User: A tryptophan sits on a helix at the site of interest in this target, a DUF58 domain-containing protein from Myxococcota. How do mutations in a 79-residue minibinder affect its fit there?

Target: MLVDRSNLSRFASLRLATPGAATALQQGDRRSPFRGRGVEFADYRPYDPGDDVRLVDWNVYLRLGLAVVRQFNEERSLAMKVCVDVSESMAFGEPRKADHAAQLAAALSLISLTHRDPVGLCFYGGERQLAQTKASNLDGLAEILHVIDRVEPGGHGDPYAQIVRQLGQGRADRIVLITDLLLEDEPRDALLRLIAASSRYPVVLHVLSEDELEPDFSDVAKIVDAETGEGFVIRDDSTAQRDYQSGLDTWLSGVEQRCRGLGIRYVPAFTRVEVPDLLNNEMRRAHIVEHAFGGA

Starting binder: MDVEELLEMLERLIDLAKESYDDDDEDFEYIMEFLEGIQEALENQRGMSPKTRRKFFVLLKMIMIIFWSSFQKRRRRRR

Predicted complex (target, then binder):
């Protein structure tokens, strides 16, 4: 799975959002003086006459004209796990769903590591459990990209069991699941409940290909005809095509509603939308990413 | 997922389709012909090229998941 490094520099203006109270505080005030958890602006207070001037964050002062003092607390960074589905279904599509998921994982890793938020990259759904790749700054990004280049989709590993093992391997404040969710209802719901219970900021990036969104049923007919020796004709505007589209709409709405009910941020991250556009539009609107300093 | 598991899932899907349509519905006859054709192709999957088989299994998995949702919705509407 390949990642274009020149596209990665386009994300230098982004950071991971902190949903909830910190997001609410930022809606009307981009330079909040209030101390909070997990975001750079939430860790500052206004300079008070009488403070030691050596405590002023001069980088903030020079960029923003704000005299602020950095406050220390024990939760200055948020660890993220990026869990990439590498089951056999992820090999499908043009572009492959797996390549699209890998590009998302690489972009999120860059954004996190640029702001010194730790990242754990893990893969699931394959034949064997792969070790998690961890990094805490940009020095570790090269290893993240190297591991992504070597992993290929394939296999039928149990998603729930493999994710459980990954969650036991360190702190995760954020979990980003990048998957097609091609699971039966009960296993899918169990997986969604697991990530919702296991992190403060769970995210699902739902990856589907064009051929899954708008399949050509003539391909299915050709396969059936080749194996049966009997002529079977599937008409493009047939009952099967209509029932598929109705079921797809129901399934997508049901997945989104279930995610919302569990507090999971859900994004349709379909392969027809380029990763930079997903980050700058859909993922910003879902409050997964935001502009760093000086942004509106 | 092996072929036997997929055949069992497909049988459950066919049973759900029977519960989701009226017996004299033209859509039911077409849906049953479609699902039974897929079932026969799955039973004969060893005759497929590796490329065709891979494409078939991915499409099959998607079809079963999506039609399951469609047929359950249709069954609820009947009562």
């Amino acid at each position: 799975m390949l990642v274009d490094r020149s596209n990665l520099s386009r994300f230098a203006s982004l950071r991971l959002a902190t949903p909830g109270a910190a997001t609410a505080l930022q809606q009307g005030d981009r330079r909040s003086p209030f101390r909070g958890r997990g975001v750079e602006f939430a860790d500052y207070r206004p300079y008070d006459p009488g403070d030691d001037v050596r405590l002023v964050d001069w980088n903030v002062y020079l960029r923003l004209g704000l005299a602020v003092v950095r406050q220390f607390n024990e939760e200055r960074s948020l660890a993220m796990k990026v869990c990439v589905d590498v089951s056999e279904s992820m090999a499908f599509g043009e572009p492959r769903k797996a390549d699209h998921a890998a590009q998302l994982a690489a972009a999120l890793s860059l954004i996190s590591l640029t702001h010194r938020d730790p990242v754990g990259l893990c893969f699931y759904g394959g034949e064997r459990q792969l070790a998690q790749t961890k990094a805490s700054n940009l020095d570790g990004l090269a290893e993240i990209l190297h591991v992504i280049d070597r992993v290929e989709p394939g296999g039928h590993g149990d998603p729930y069991a493999q994710i459980v093992r990954q969650l036991g391997q360190g702190r995760a404040d954020r979990i980003v699941l990048i998957t097609d969710l091609l699971l039966e209802d009960e296993p899918r719901d169990a997986l969604l409940r697991l990530i919702a219970a296991s992190s403060r900021y769970p995210v699902v990036l739902h990856v589907l290909s064009e051929d899954e969104l708008e399949p050509d049923f003539s391909d299915v007919a050709k396969i059936v005809d080749a194996e049966t020796g009997e002529g079977f004709v599937i008409r493009d505007d047939s009952t099967a095509q209509r029932d598929y589209q109705s079921g797809l709409d129901t399934w997508l709405s049901g997945v989104e509603q279930r995610c919302r009910g569990l507090g999971i941020r859900y994004v349709p991250a379909f392969t027809r939308v380029e990763v930079p556009d997903l980050l700058n539009n859909e993922m910003r609107r879902a409050h997964i990413v935001e502009h760093a300093f000086g942004g509106a | 997922m092996d072929v036997e598991e997929l055949l069992e899932m497909l049988e459950r899907l066919i049973d759900l389709a029977k519960e989701s349509y009226d017996d004299d519905d033209e859509d039911f006859e077409y849906i049953m012909e479609f699902l039974e054709g897929i079932q026969e192709a799955l039973e004969n999957q060893r005759g497929m090229s590796p490329k065709t088989r891979r494409k078939f299994f991915v499409l099959l998995k998607m079809i079963m998941i999506i039609f399951w949702s469609s047929f359950q919705k249709r069954r609820r509407r009947r009562r």

Model: Every structure and binding effect here is inferred by computation, not observed. In the starting model, the binder's second and third helices lie against the target, with binder I65 and I66 touching that tryptophan, W251. Each mutant is compared with the parent sequence, the best design so far.

User: What do the binder mutations F34V and K61F do together?

Model: They are predicted to diminish binding sharply, and the mutant cannot be placed reliably on the target. In the parent sequence, F34 rests against target V220, F232, I234 and A240, while K61 hydrogen-bonds to the backbone of target L182. Valine may underfill that greasy patch, and phenylalanine cannot make lysine's bond, but either could be responsible.

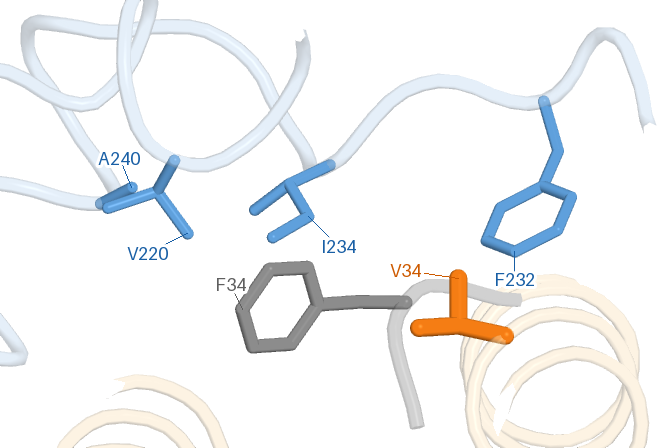
F34V beside target V220, F232, I234 and A240, with the old side chain gray, the new one orange and target residues blue. Here and below, any dashes link polar atoms that lie close in one sampled model; the text follows the consensus of the predictions, so the two can differ.

User: What about I38R with F56H?

Model: The calculation disfavors this pair. In helix 2, arginine only grazes the region around target V220, as isoleucine does. In helix 3, histidine gives up phenylalanine's contact with target I223. The binder shifts, and its D27 loses a salt bridge to target R242. Both mutations bring polar groups to a nonpolar surface, a plausible cost.

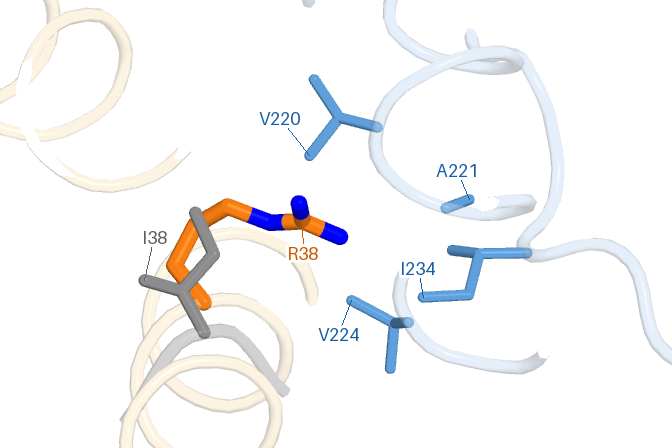
I38R with target V220, A221, V224 and I234.

User: And R12E with L59A?

Model: This mutant is expected to reduce affinity. Reversing the charge in helix 1 removes R12's salt bridge to target E184, while shortening L59 in helix 3 removes its contact with target F92. Neither replacement finds a lasting partner, and either loss could matter.

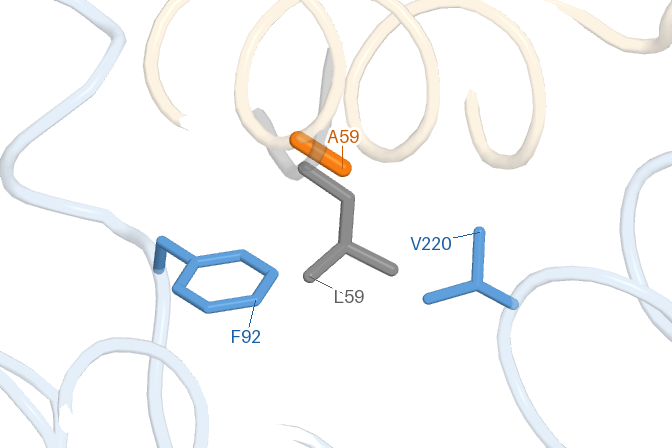
L59A with target F92 and V220.

User: How does M1Q with I66M fare?

Model: Predicted binding is about unchanged. The binder's first residue loses its backbone hydrogen bond to target H156, though binder D2 and E5 bond to that histidine as the pose shifts. M66 keeps isoleucine's contacts with target Y244, G247 and L248 but leaves W251. A flexible, nonpolar side chain seems acceptable there.

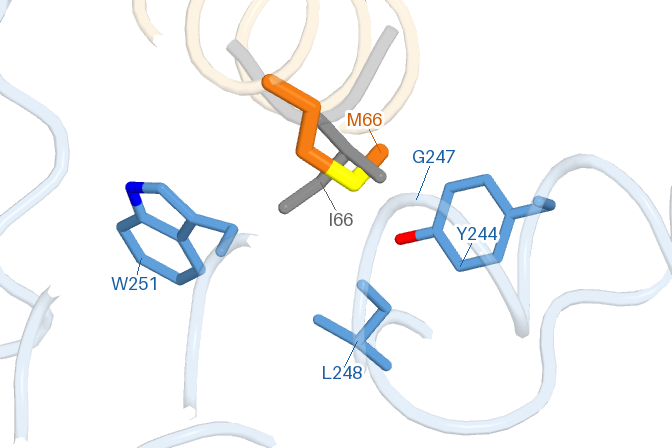
I66M with target Y244, G247, L248 and W251.

User: What happens with I31S and I66W?

Model: The calculation strongly disfavors them and yields no trustworthy arrangement of the complex. In the parent sequence, I31 in helix 2 meets target T239 and A240, and I66 sits against the helix bearing target Y244 and W251. Serine may leave a gap and tryptophan may crowd that helix, but their effects cannot be separated.

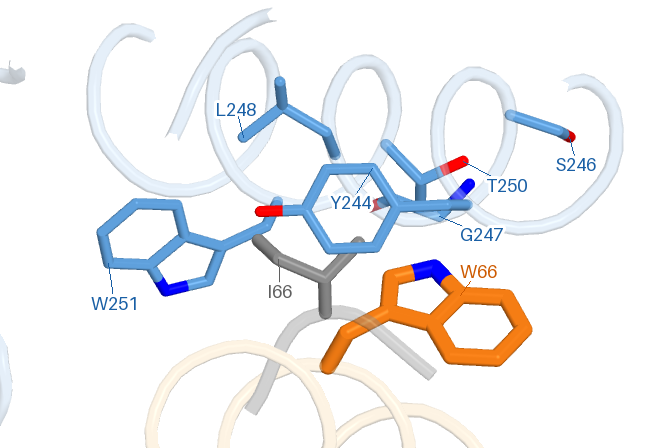
I66W with target Y244, S246, G247, L248, T250 and W251.

User: What about M48Y alone?

Model: It is predicted to boost binding, and this mutant becomes the parent sequence. In the loop between helices 2 and 3, methionine touches target I223 and E227, whereas tyrosine keeps only E227. Elsewhere, binder R54 gains contact with target E88 and binder I63 with target Y244, while other contacts lapse. The rigid ring may reseat the binder, but the local contacts do not explain the gain.

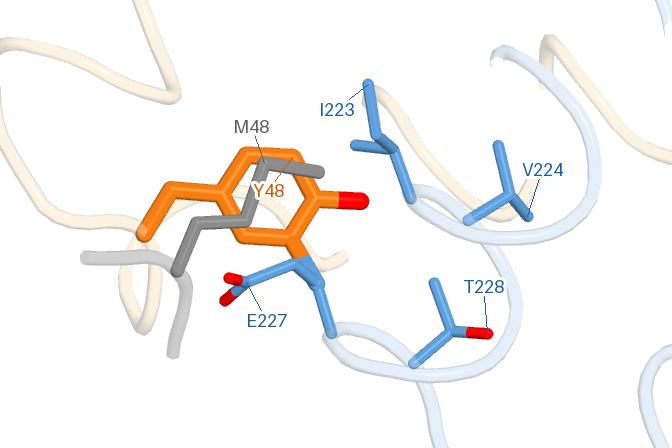
M48Y with target I223, V224, E227 and T228.

User: And Q72E?

Model: Affinity is expected to stay much the same. Glutamine, late in helix 3, only brushes target D185, and glutamate has no lasting contact. The added charge probably lies too far out to matter, and the mutation is not kept.

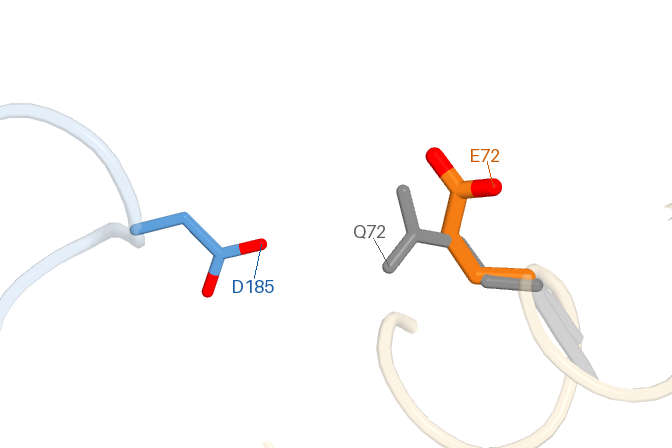
Q72E with target D185.

User: What do N44L and R54L do?

Model: Together they are expected to enhance affinity, and both enter the parent sequence. N44 in helix 2 skims target E227 and T228, while L44 makes no consistent contact. In helix 3, R54 forms a salt bridge with target E88. Leucine gives that up but nestles against E88, A91 and F92. Burying nonpolar surface may be worth more than an exposed charge pair, although N44L could contribute too.

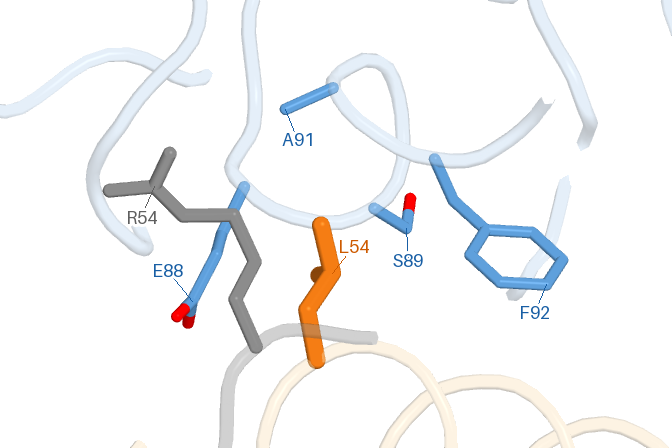
R54L with target E88, S89, A91 and F92.

User: How about I66N?

Model: A large drop in binding is predicted. Isoleucine touches target Y244, G247, L248 and W251, but asparagine loses both aromatic residues. Binder I31 also separates from target A240 and D243. In this parent sequence, the polar amide seems to loosen the fit beyond its own position.

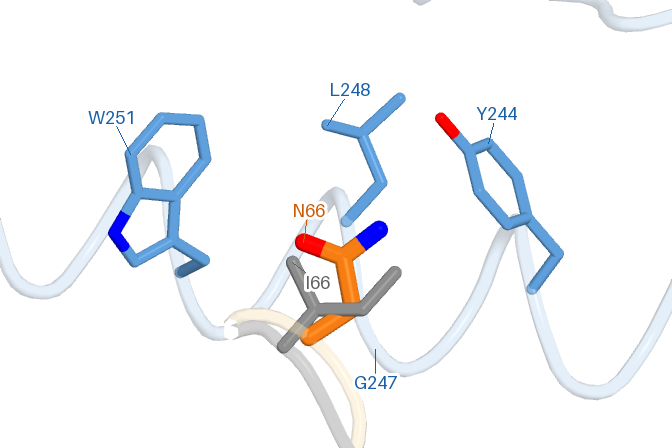
I66N with target Y244, G247, L248 and W251.

User: And M9Q?

Model: The calculation has no real preference, so the parent sequence stands. M9 in helix 1 has no stable target contact at this stage, and glutamine adds a hydrogen bond to target E184. Such a bond may merely replace one to water.

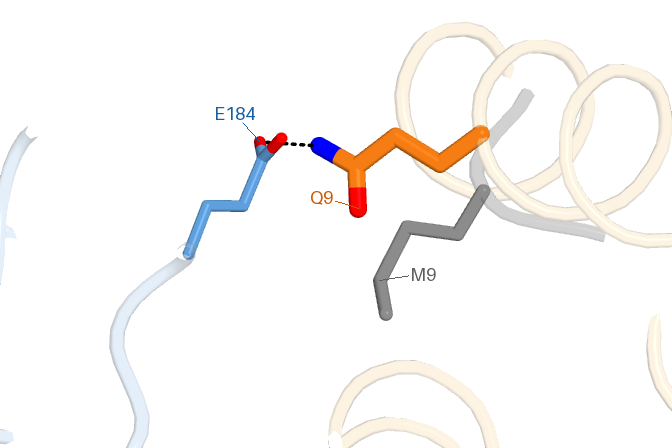
M9Q with target E184, the old binder laid onto the new pose.

User: What about I31M, Q45W and G47S together?

Model: This mutant is favored by the calculation and becomes the parent sequence. All three mutations lie in helix 2. M31 keeps isoleucine's contact with target D243 but drops A240, which binder F34 now touches. W45 loses glutamine's contact with target T228, while S47 meets T228 where glycine has no partner. Binder E40 and A41 also reach target F232. The helix may sit better overall, but no single mutation can be credited.

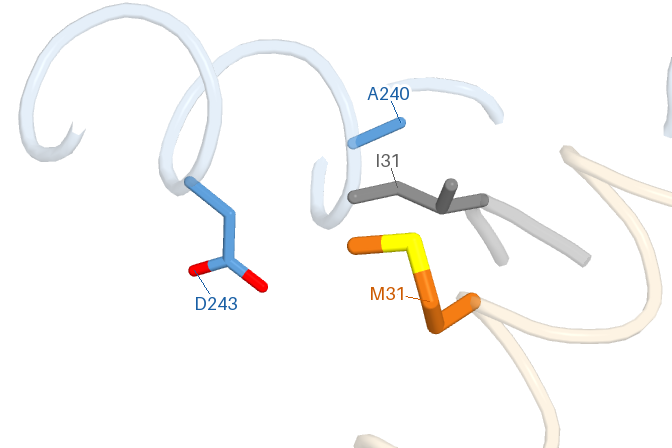
I31M with target A240 and D243.

User: What does S69I do?

Model: It leaves expected affinity about level and is not carried forward. Serine in helix 3 has no firm contact, whereas isoleucine reaches target T250 and W251, and binder R74 gains a salt bridge to target D243. The contacts do not explain why these additions bring no benefit.

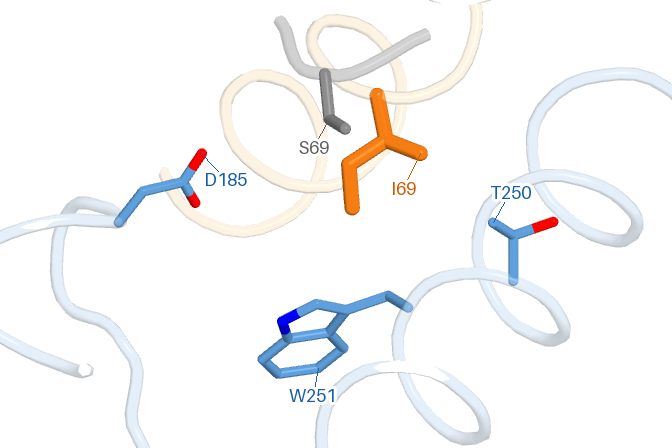
S69I with target D185, T250 and W251.

User: And S69I combined with S20G and Y30N?

Model: Little change in binding is predicted, and the parent sequence stays. I69 again meets target T250 and W251, and position 20 in helix 1 has no lasting contact before or after. In helix 2, Y30 leans on target T239, whereas asparagine hydrogen-bonds to it. Threonine offers both a methyl and a hydroxyl, which may let it accept either partner.

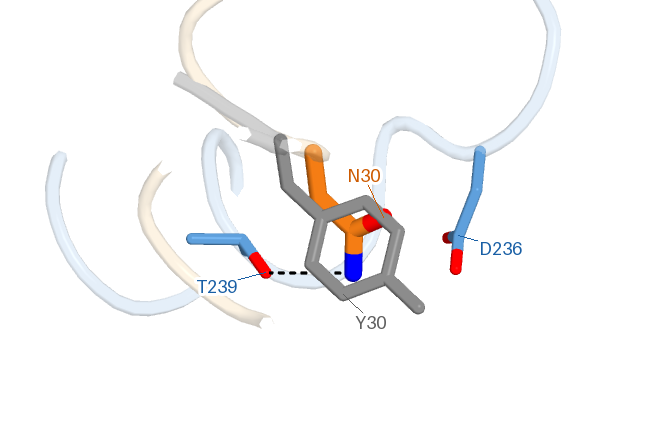
Y30N with target D236 and T239.

User: What does I66N do in the current parent sequence?

Model: This time the calculation is roughly indifferent, and isoleucine stays. Here I66 already lacks the contact with target W251, and asparagine keeps those with Y244, G247 and L248. Binder M31 also gains target T239. Retaining Y244, perhaps helped by the remodelled helix 2, could explain the difference from the earlier I66N mutant.

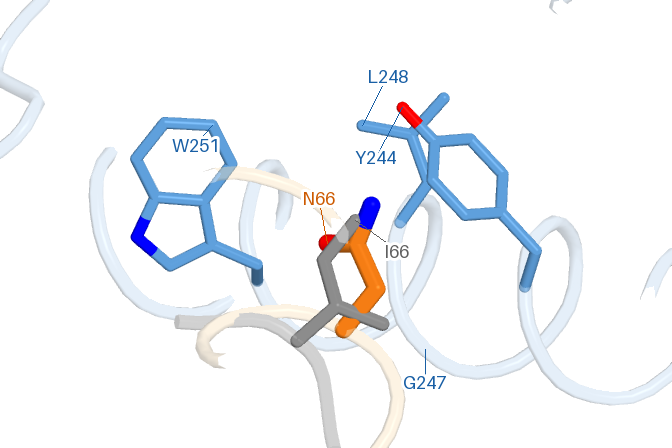
I66N with target Y244, G247, L248 and W251.

User: How about S49D, F56M and K61V?

Model: They are predicted to diminish binding. In the loop, S49 hydrogen-bonds to target E227, but aspartate loses that link and may be repelled. F56 spans target V220, I223 and V224, while methionine keeps only V220. V61 sits closer against target L182 than lysine does, apparently without making up the difference. The loss cannot be assigned to one mutation.

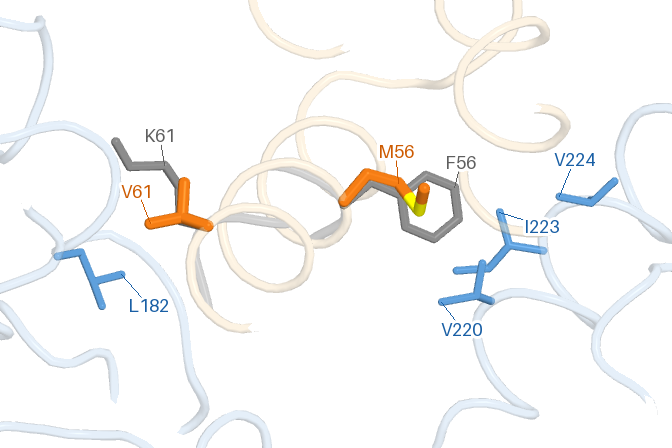
F56M and K61V with target L182, V220, I223 and V224.

User: Which design comes out best overall?

Model: The one carrying I31M, N44L, Q45W, G47S, M48Y and R54L. The calculation strongly favors it over the start and models its interface with confidence.

Final binder: MDVEELLEMLERLIDLAKESYDDDDEDFEYMMEFLEGIQEALELWRSYSPKTRLKFFVLLKMIMIIFWSSFQKRRRRRR

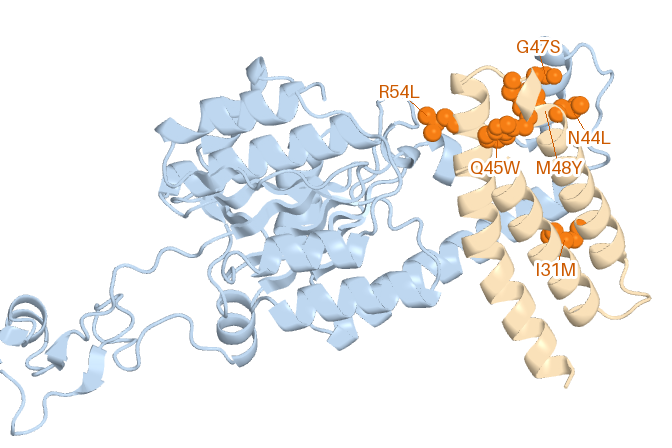
The final complex, with the target pale blue, the binder pale orange and side chains that differ from the start as orange spheres.

User: What does this target want from a binder?

Model: The predictions favor a broad nonpolar face on helices 2 and 3. In the final model, binder L54, V58 and L59 cover target A91, F92 and F217, and binder F56 spans target V220, I223 and V224. Binder M62, I65, I66 and F67 meet the surface formed by target L182, Y244, L248 and W251. From helix 2, F34 contacts target F217 and A240, I38 contacts target V220, and M31 rests on target D243.

In the loop, the calculation prefers tyrosine at 48, which ends up against target V224 and T228, beside binder S49 hydrogen-bonding to target E227. Salt bridges border the interface, joining binder D27, E33 and K55 to target R242, R235 and D211, respectively.

The predictions argue against shrinking 31, 34 or 59, placing polar groups at 38 or 56, losing the ring at 56, or putting an acid at 49, though all that evidence comes from combined mutations. Position 66 looks safest with a medium-sized nonpolar side chain, since tryptophan appears in a strongly disfavored mutant and tolerance of asparagine depends on the parent sequence. Extra contacts from positions 9 and 69 bring no predicted gain.